Biochemist: Our target is a DUF3862 domain-containing protein from Gammaproteobacteria, possibly just one domain of it, and our binder is a nanobody.

The target sequence is: MKFKNVLFMLSAIMLLSACSKLTKDNYQQLEVGMSEGEVKAILGSADNCSQNIGTLTCVWGDEESKHIKVRFIADAAITFSNNGL

The starting nanobody is: QLQLVESGGGLVQPGGSLRLSCEASGFIYSIAVTAWYRQAPGKQRELVAFILSNGQTDYADSVKGRFTISRDNAKNTVYLQMNSLRPEDTAIYYCAKYTKGEDEPPKDYWGKGTPVTVSS

Modelled complex:
């Protein structure tokens, strides 16, 4: 019983880790005005963020392949793009 | 193409008011946000205020309570009402519009700027 429960929990964790959050359904949940935290609640931690004057751009995934990109102005999401979803 | 023209800048005394306009012309794409930036001599351009497509607004702390951004969709114009002006508000004010990127990659559009001088 305990070994089966531990193995099941490990398998469930591995399956969740294998499931990409870079999906069309998750992309479609993004809305103008969302904070960085609200976007992270949907997509997880960004892989890369870069800042320009007044804006922040974050990328989930690989910019040259499958990714979601979100631009923020003062912690409010303003534009969204994706590739490979 | 989308063109932005700012107007309403000028010379004003401390405590005075100005209303800046950002008029869009040409083909109007879906706009995610219109923002006002300013750049004082020798300084970096800084965000002043913005209005999102959903109507949400926000302001830099230095202008809260003095500046109000508003939108007139019938005229394709966004306004910045600037009250209680101070010498530190002296800058070139720029309008920027960012498209949503639904049917095409997101793009940034900028006006040429309108100068504001607050001086005795």
């Amino acid at each position: 019983m305990k070994f089966k429960n531990v193995l099941f929990m490990l398998s469930a964790i591995m399956l969740l880790s294998a499931c990409s959050k870079l999906t069309k359904d998750n992309y479609q949940q993004l809305e103008v005005g969302m904070s960085e935290g609200e976007v992270k609640a949907i997509l997880g931690s960004a892989d890369n963020c870069s800042q320009n004057i007044g804006t922040l751009t974050c990328v989930w995934g690989d910019e040259e392949s499958k990714h979601i990109k979100v631009r923020f102005i003062a912690d409010a999401a303003i534009t969204f793009s994706n590739n490979g979803l | 193409q989308l063109q932005l023209v700012e107007s309403g800048g000028g010379l004003v005394q401390p405590g005075g008011s100005l209303r800046l306009s950002c008029e869009a012309s040409g083909f109007i794409y879906s706009i995610a946000v219109t923002a006002w930036y300013r750049q004082a001599p020798g300084k970096q351009r800084e965000l002043v205020a913005f209005i999102l497509s959903n109507g949400q607004t926000d302001y830099a702390d230095s202008v809260k309570g003095r500046f109000t951004i508003s939108r007139d969709n019938a005229k394709n114009t966004v306004y910045l009402q600037m009250n209680s002006l101070r010498p530190e508000d002296t800058a070139i004010y720029y309008c920027a519009k960012y498209t949503k990127g639904e049917d095409e990659p997101p793009k940034d559009y900028w006006g040429k700027g309108t100068p504001v001088t607050v001086s005795s």

Where is the site?

Structural biologist: Mostly on the target's strands, including Val32, Thr55, Arg71, Ile73, Ala76 and Ile78 through Phe80, with Ile53, Gly54 and Ala74 in loops. Numbering runs sequentially along each chain, without an antibody scheme. All structures and binding changes here are computed, not measured.

Biochemist: The starting design is our reference until a candidate beats it. If we make Lys100Gln, do we lose affinity?

Structural biologist: No, we gain a great deal of predicted affinity. Lys100, in CDR3, only grazes the target's Thr79 and Phe80. Glutamine packs against both and hydrogen-bonds to the Phe80 backbone. A neutral amide probably suits this stretch of strand better than a long, charged side chain. This candidate becomes the reference.

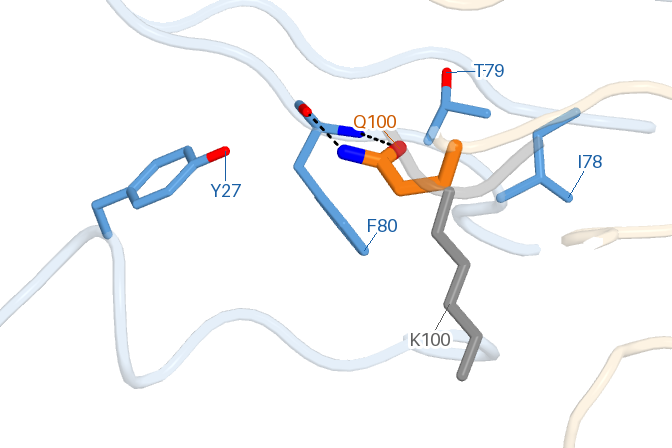
Lys100Gln beside target Tyr27, Ile78, Thr79 and Phe80, with the old side chain gray, the new one orange and target residues blue. The close-ups each come from a single predicted structure, whose polar contacts are dashed; the description keeps to bonds found in a majority of the models.

Biochemist: Is the Gln100Pro variant predicted to be the better binder here?

Structural biologist: No, it is predicted worse. Proline merely brushes target Ile78, Thr79 and Phe80, and the backbone hydrogen bond disappears. Its ring has little reach and no hydrogen-bond donor, which plausibly explains the loss. Gln100 stays.

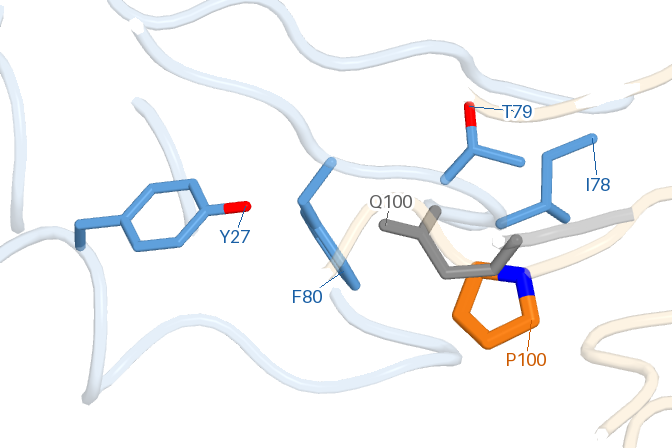
Gln100Pro beside target Tyr27, Ile78, Thr79 and Phe80.

Biochemist: True or false: Ala32Lys would outperform the reference.

Structural biologist: False, the two are predicted to tie. In the reference, Ala32 of CDR1 makes only light contact with target Ile78 and Thr79, and lysine does the same. The added length and charge seem to find no partner, so the reference stands.

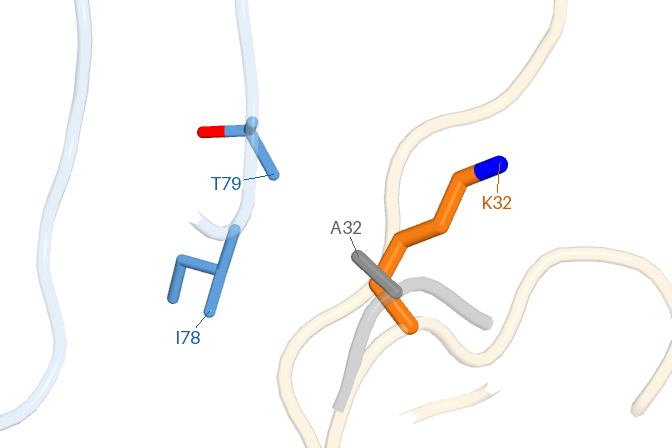
Ala32Lys near target Ile78 and Thr79.

Biochemist: Does Phe50Met cost us anything in binding?

Structural biologist: Yes, predicted binding weakens. Phe50, in CDR2, covers the target's hydrophobic Ile73, Ala74 and Ala76, while methionine keeps only Ile73. Elsewhere, binder Tyr98 trades target Thr55 for Ile73, binder Ala32 gains target Val32, and binder Trp110 leaves target Ile53. A flexible chain probably covers this patch less well than a flat ring, and we keep Phe50.

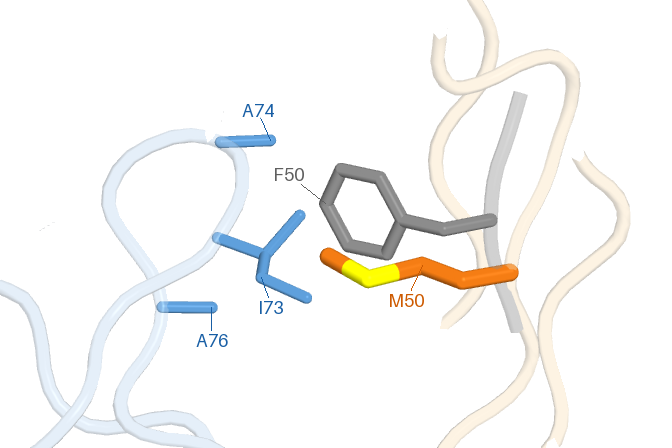
Phe50Met with target Ile73, Ala74 and Ala76.

Biochemist: If we make Asn54Asp, do we lose affinity?

Structural biologist: Yes, predicted affinity falls. Asn54, in CDR2, hydrogen-bonds to the backbone of target Val32, whereas aspartate makes no lasting contact. Binder Tyr98 and Trp110 shift as in the previous candidate, and binder Pro106 picks up target Ser81. A negative charge may be unwelcome beside this nonpolar residue and its backbone carbonyl. The reference is unchanged.

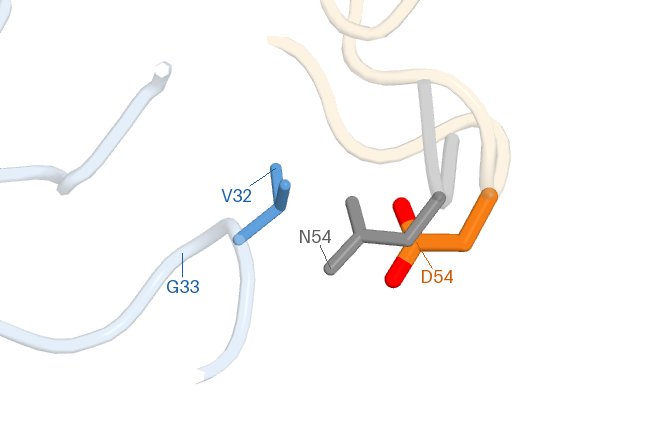
Asn54Asp near target Val32 and Gly33.

Biochemist: Is Thr99Glu predicted to give the better binder?

Structural biologist: No, a worse one in the prediction, so we keep threonine. Either residue at this CDR3 position only skims target Thr79, and the contacts don't explain the difference.

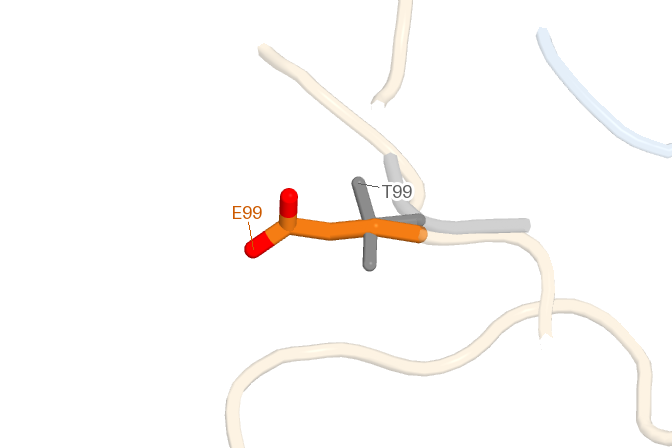
Thr99Glu, with no target residue close enough to be drawn.

Biochemist: True or false: Ala32Gln + Asn54Thr would outperform the reference.

Structural biologist: True, it is predicted to, and both substitutions carry forward. Binder position 32 shifts its light contacts from target Ile78 and Thr79 to Val32 and Ile78. Thr54 gives up the backbone hydrogen bond and just brushes target Val32, while binder Trp110 loses target Ile53. That hydrogen bond therefore looks dispensable, but the contacts don't account for the gain, and neither substitution can take the credit alone.

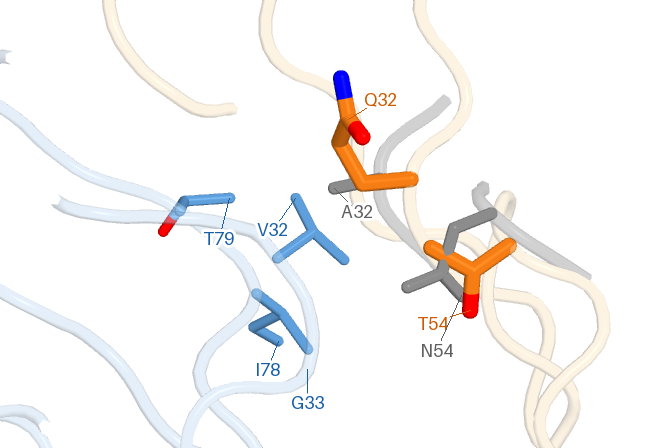
Ala32Gln + Asn54Thr with target Val32, Gly33, Ile78 and Thr79.

Biochemist: Does Asp108Ile cost us anything?

Structural biologist: Yes, a large amount of predicted binding. Asp108, in CDR3, forms a salt bridge with target Arg71. Isoleucine cannot, and the nanobody adopts a different pose, with Ile108 against target Val32 and Gly33. This suggests that the charge pair helps orient the binder. Asp108 stays.

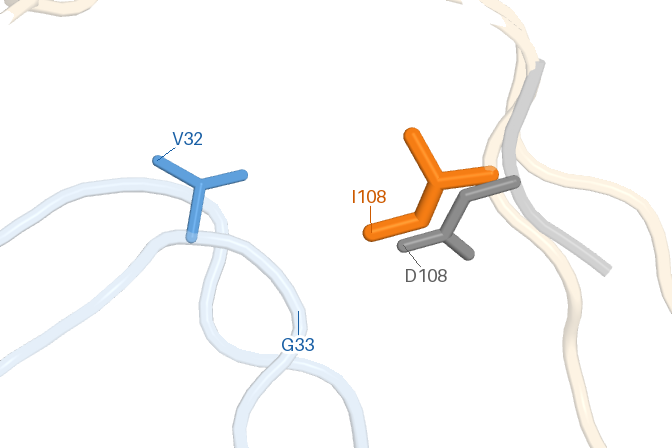
Asp108Ile near target Val32 and Gly33, with the old binder laid onto the new pose.

Biochemist: If we make Asp108Tyr instead, do we lose affinity?

Structural biologist: Yes, predicted affinity falls sharply, and the reference stands. This candidate has no reliable placement on the target, so I can't assign contacts to the tyrosine. Replacing the charged partner of target Arg71 with a bulky neutral ring is the likely cause.

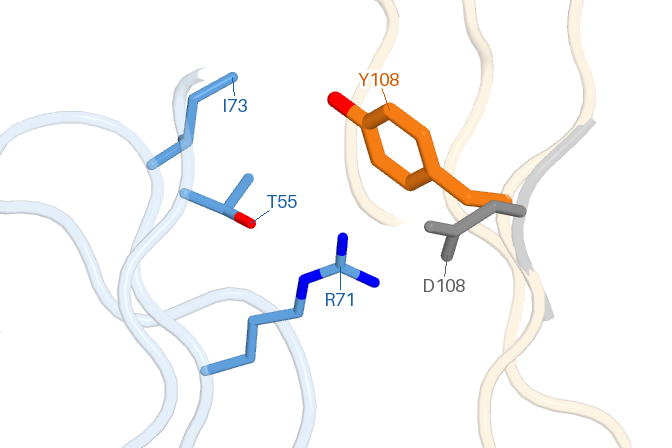
Asp108Tyr laid onto the earlier design's pose, with target Thr55, Arg71 and Ile73.

Biochemist: Is the Phe50Val candidate predicted to be the better binder?

Structural biologist: No, predicted worse. In this reference, Phe50 rests on target Ile73 and Ala74, while valine reaches only Ala74. Binder Ile31 and Asp58 gain contacts with target Val32 and Ala74 respectively, and binder Tyr98 trades target Arg71 for Ile73. As with methionine, being hydrophobic seems insufficient, so the ring stays.

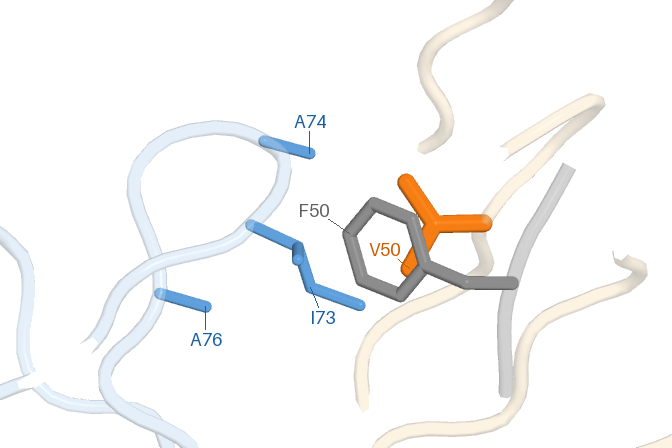
Phe50Val with target Ile73, Ala74 and Ala76.

Biochemist: True or false: Gln32Trp + Gln100His would outperform the reference.

Structural biologist: False, it is expected to underperform by a wide margin, and we keep both glutamines. Gln32 lightly touches target Val32 and Ile78, and Gln100 holds target Thr79 and Phe80, but their replacements yield no trustworthy pose. Tryptophan may be too bulky, or histidine a poor stand-in for the amide; this pair can't tell us which.

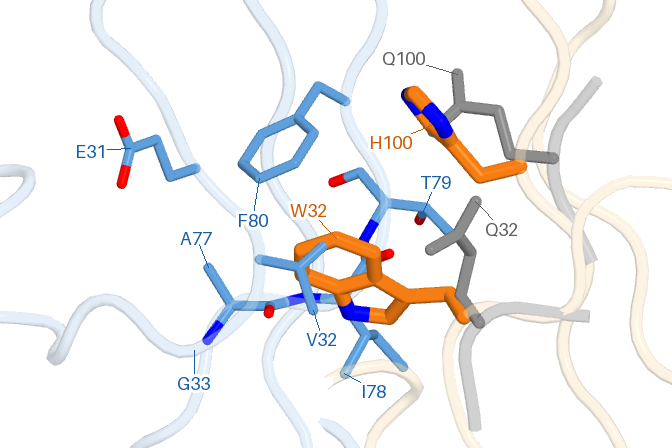
Gln32Trp + Gln100His laid onto the earlier design's pose, with target residues including Val32, Ile78, Thr79 and Phe80.

Biochemist: Does Asp58Asn + Gln100Gly cost us any binding?

Structural biologist: Yes, the predicted loss is large, so neither is kept. Position 58, in CDR2, has no persistent target contact before or after. Gly100 only grazes target Thr79, giving up glutamine's packing and its hydrogen bond to target Phe80. Binder Tyr37 also loses a hydrogen bond to the target's Ile53 backbone, though binder Phe50 and Glu102 gain target Ala76 and Tyr27 respectively. Glycine is the likelier cause, but its effect isn't isolated.

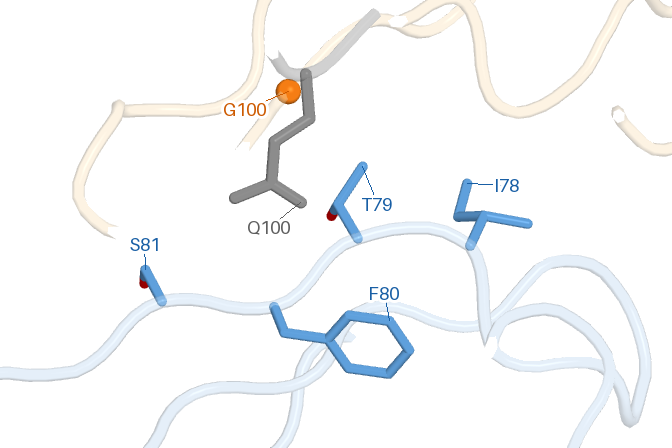
Gln100Gly beside target Ile78, Thr79, Phe80 and Ser81.

Biochemist: If we make Ala35Leu + Asp108Gln, do we lose affinity?

Structural biologist: Yes, modelled affinity drops steeply, and no dependable pose emerges. Ala35, in CDR1, just reaches target Ile73, so leucine might crowd that spot. Glutamine at 108 removes the charge that pairs with target Arg71. Either or both could be responsible, and the reference stands.

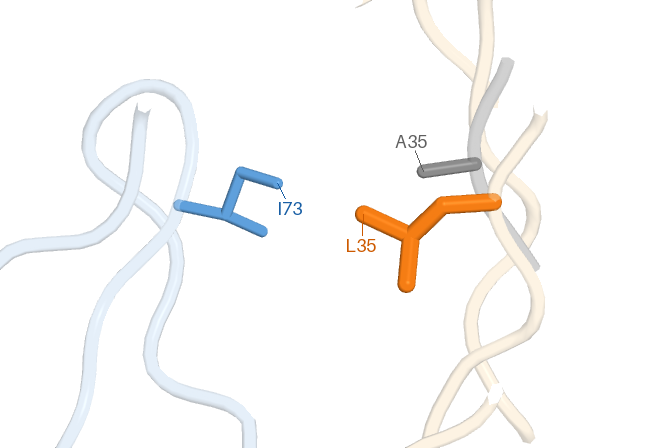
Ala35Leu near target Ile73.

Biochemist: Is Thr54Met predicted to bind better?

Structural biologist: No, it is predicted worse. Threonine lightly touches target Val32, while methionine settles on nothing. A compact, neutral polar residue may suit this CDR2 position better, although so faint a contact is a thin explanation. Thr54 stays.

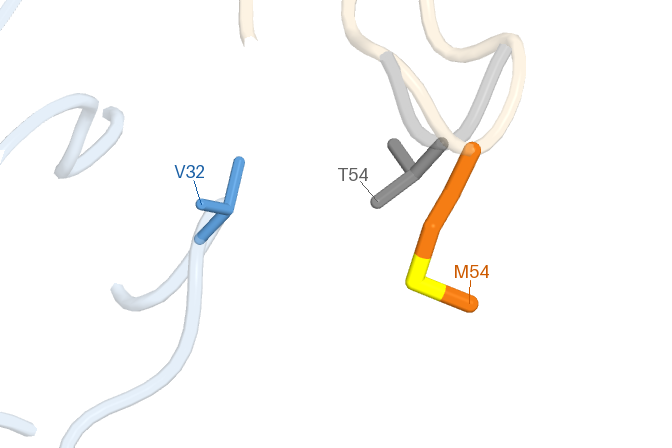
Thr54Met near target Val32.

Biochemist: True or false: Phe50Trp + Asp108Thr would outperform the reference.

Structural biologist: False, it is predicted to underperform and isn't carried forward. Tryptophan retains phenylalanine's contacts with target Ile73 and Ala74, while Thr108 replaces the salt bridge to target Arg71 with a hydrogen bond. Binder Leu47 and Trp110 gain packing against target Gly54 and Ile53 respectively. The surviving link to the arginine may be why the loss is milder than in the other candidates altered at 108, but the two substitutions can't be separated.

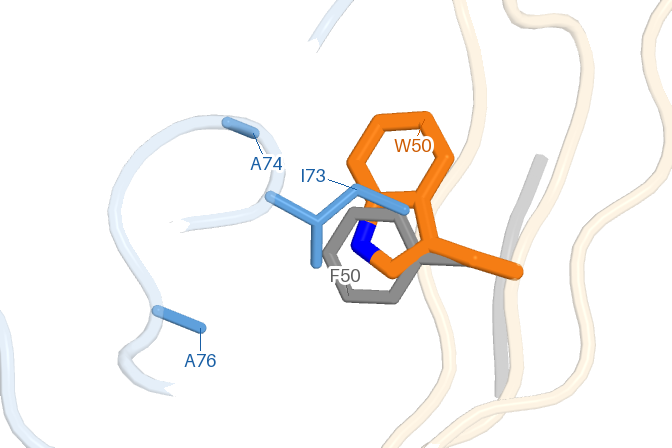
Phe50Trp with target Ile73, Ala74 and Ala76.

Biochemist: Does Val33Ala cost us anything?

Structural biologist: No, it gains predicted binding and becomes the reference. Val33, in CDR1, lies against target Ile73 and Ile78. Alanine keeps only Ile78, but binder Phe50 now also reaches target Ala76. Trimming the branched side chain may let the ring settle more fully onto its patch.

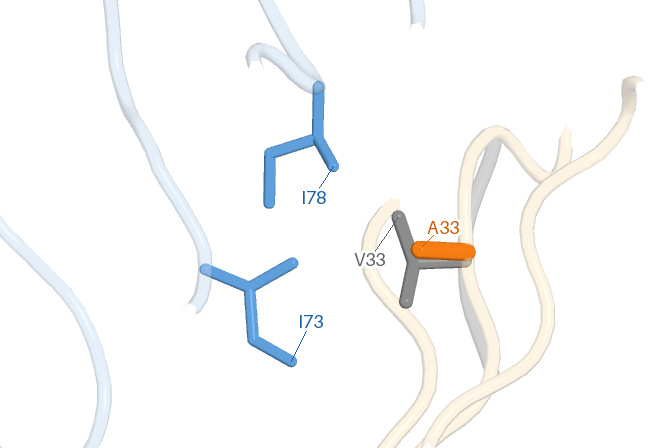
Val33Ala with target Ile73 and Ile78.

Biochemist: If we make Phe50Tyr, do we lose affinity?

Structural biologist: No, predicted affinity holds about level. Tyrosine keeps target Ile73 and Ala76, though not Ala74. The aromatic ring seems to be what matters, with no net benefit from the hydroxyl, so Phe50 stays.

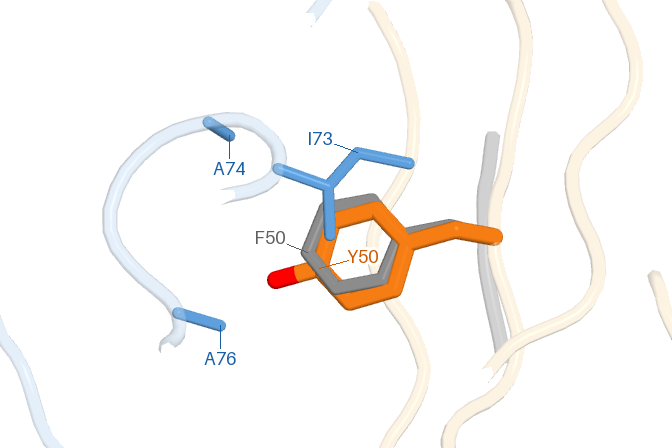
Phe50Tyr with target Ile73, Ala74 and Ala76.

Biochemist: Which candidate ranks highest overall?

Structural biologist: The one carrying Ala32Gln + Val33Ala + Asn54Thr + Lys100Gln. It is predicted to bind far better than the start, with a confidently modelled interface.

Its sequence is: QLQLVESGGGLVQPGGSLRLSCEASGFIYSIQATAWYRQAPGKQRELVAFILSTGQTDYADSVKGRFTISRDNAKNTVYLQMNSLRPEDTAIYYCAKYTQGEDEPPKDYWGKGTPVTVSS

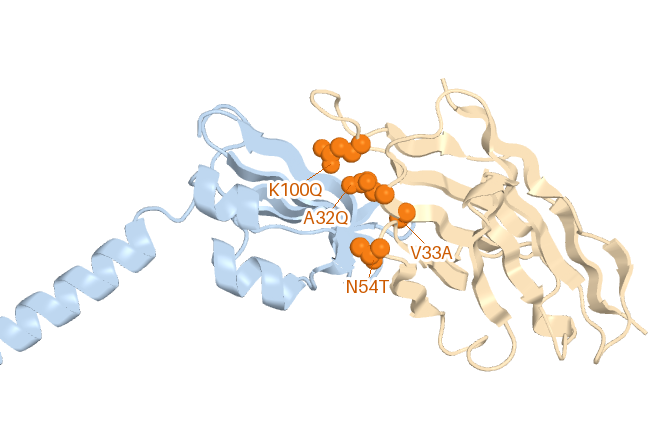
The whole final complex, with the target pale blue, the binder pale orange and side chains that differ from the start as orange spheres.

Biochemist: So what does this target want from a binder?

Structural biologist: The predictions favor two polar anchors in CDR3 alongside well-fitted hydrophobic packing. The anchors are Gln100, against the target's Thr79 and Phe80 backbone, and Asp108, paired with target Arg71. For packing, they favor phenylalanine or tyrosine at binder position 50, over target Ile73 and Ala76, and a small alanine at 33, against target Ile78. Binder Gln32 and Thr54 are favored as a pair, and in the final complex they rest on target Ile78 and Val32 respectively.

Other binder contacts are never varied, so their preferences are unknown. Framework Tyr37 and Arg45 meet the target's Ile53 loop, Leu47 meets target Ile73, and Leu52 meets target Val32. In CDR3, Tyr98 spans target Thr55, Arg71 and Ile78, and Pro106 sits on target Thr79.

On the binder, the predictions argue against losing the charge at 108, lysine or proline at 100, methionine or valine at 50, aspartate or methionine at 54, and glutamate at 99. Histidine or glycine at 100, tryptophan at 32 or 50, and leucine at 35 are suspect too, though each appears only alongside another substitution.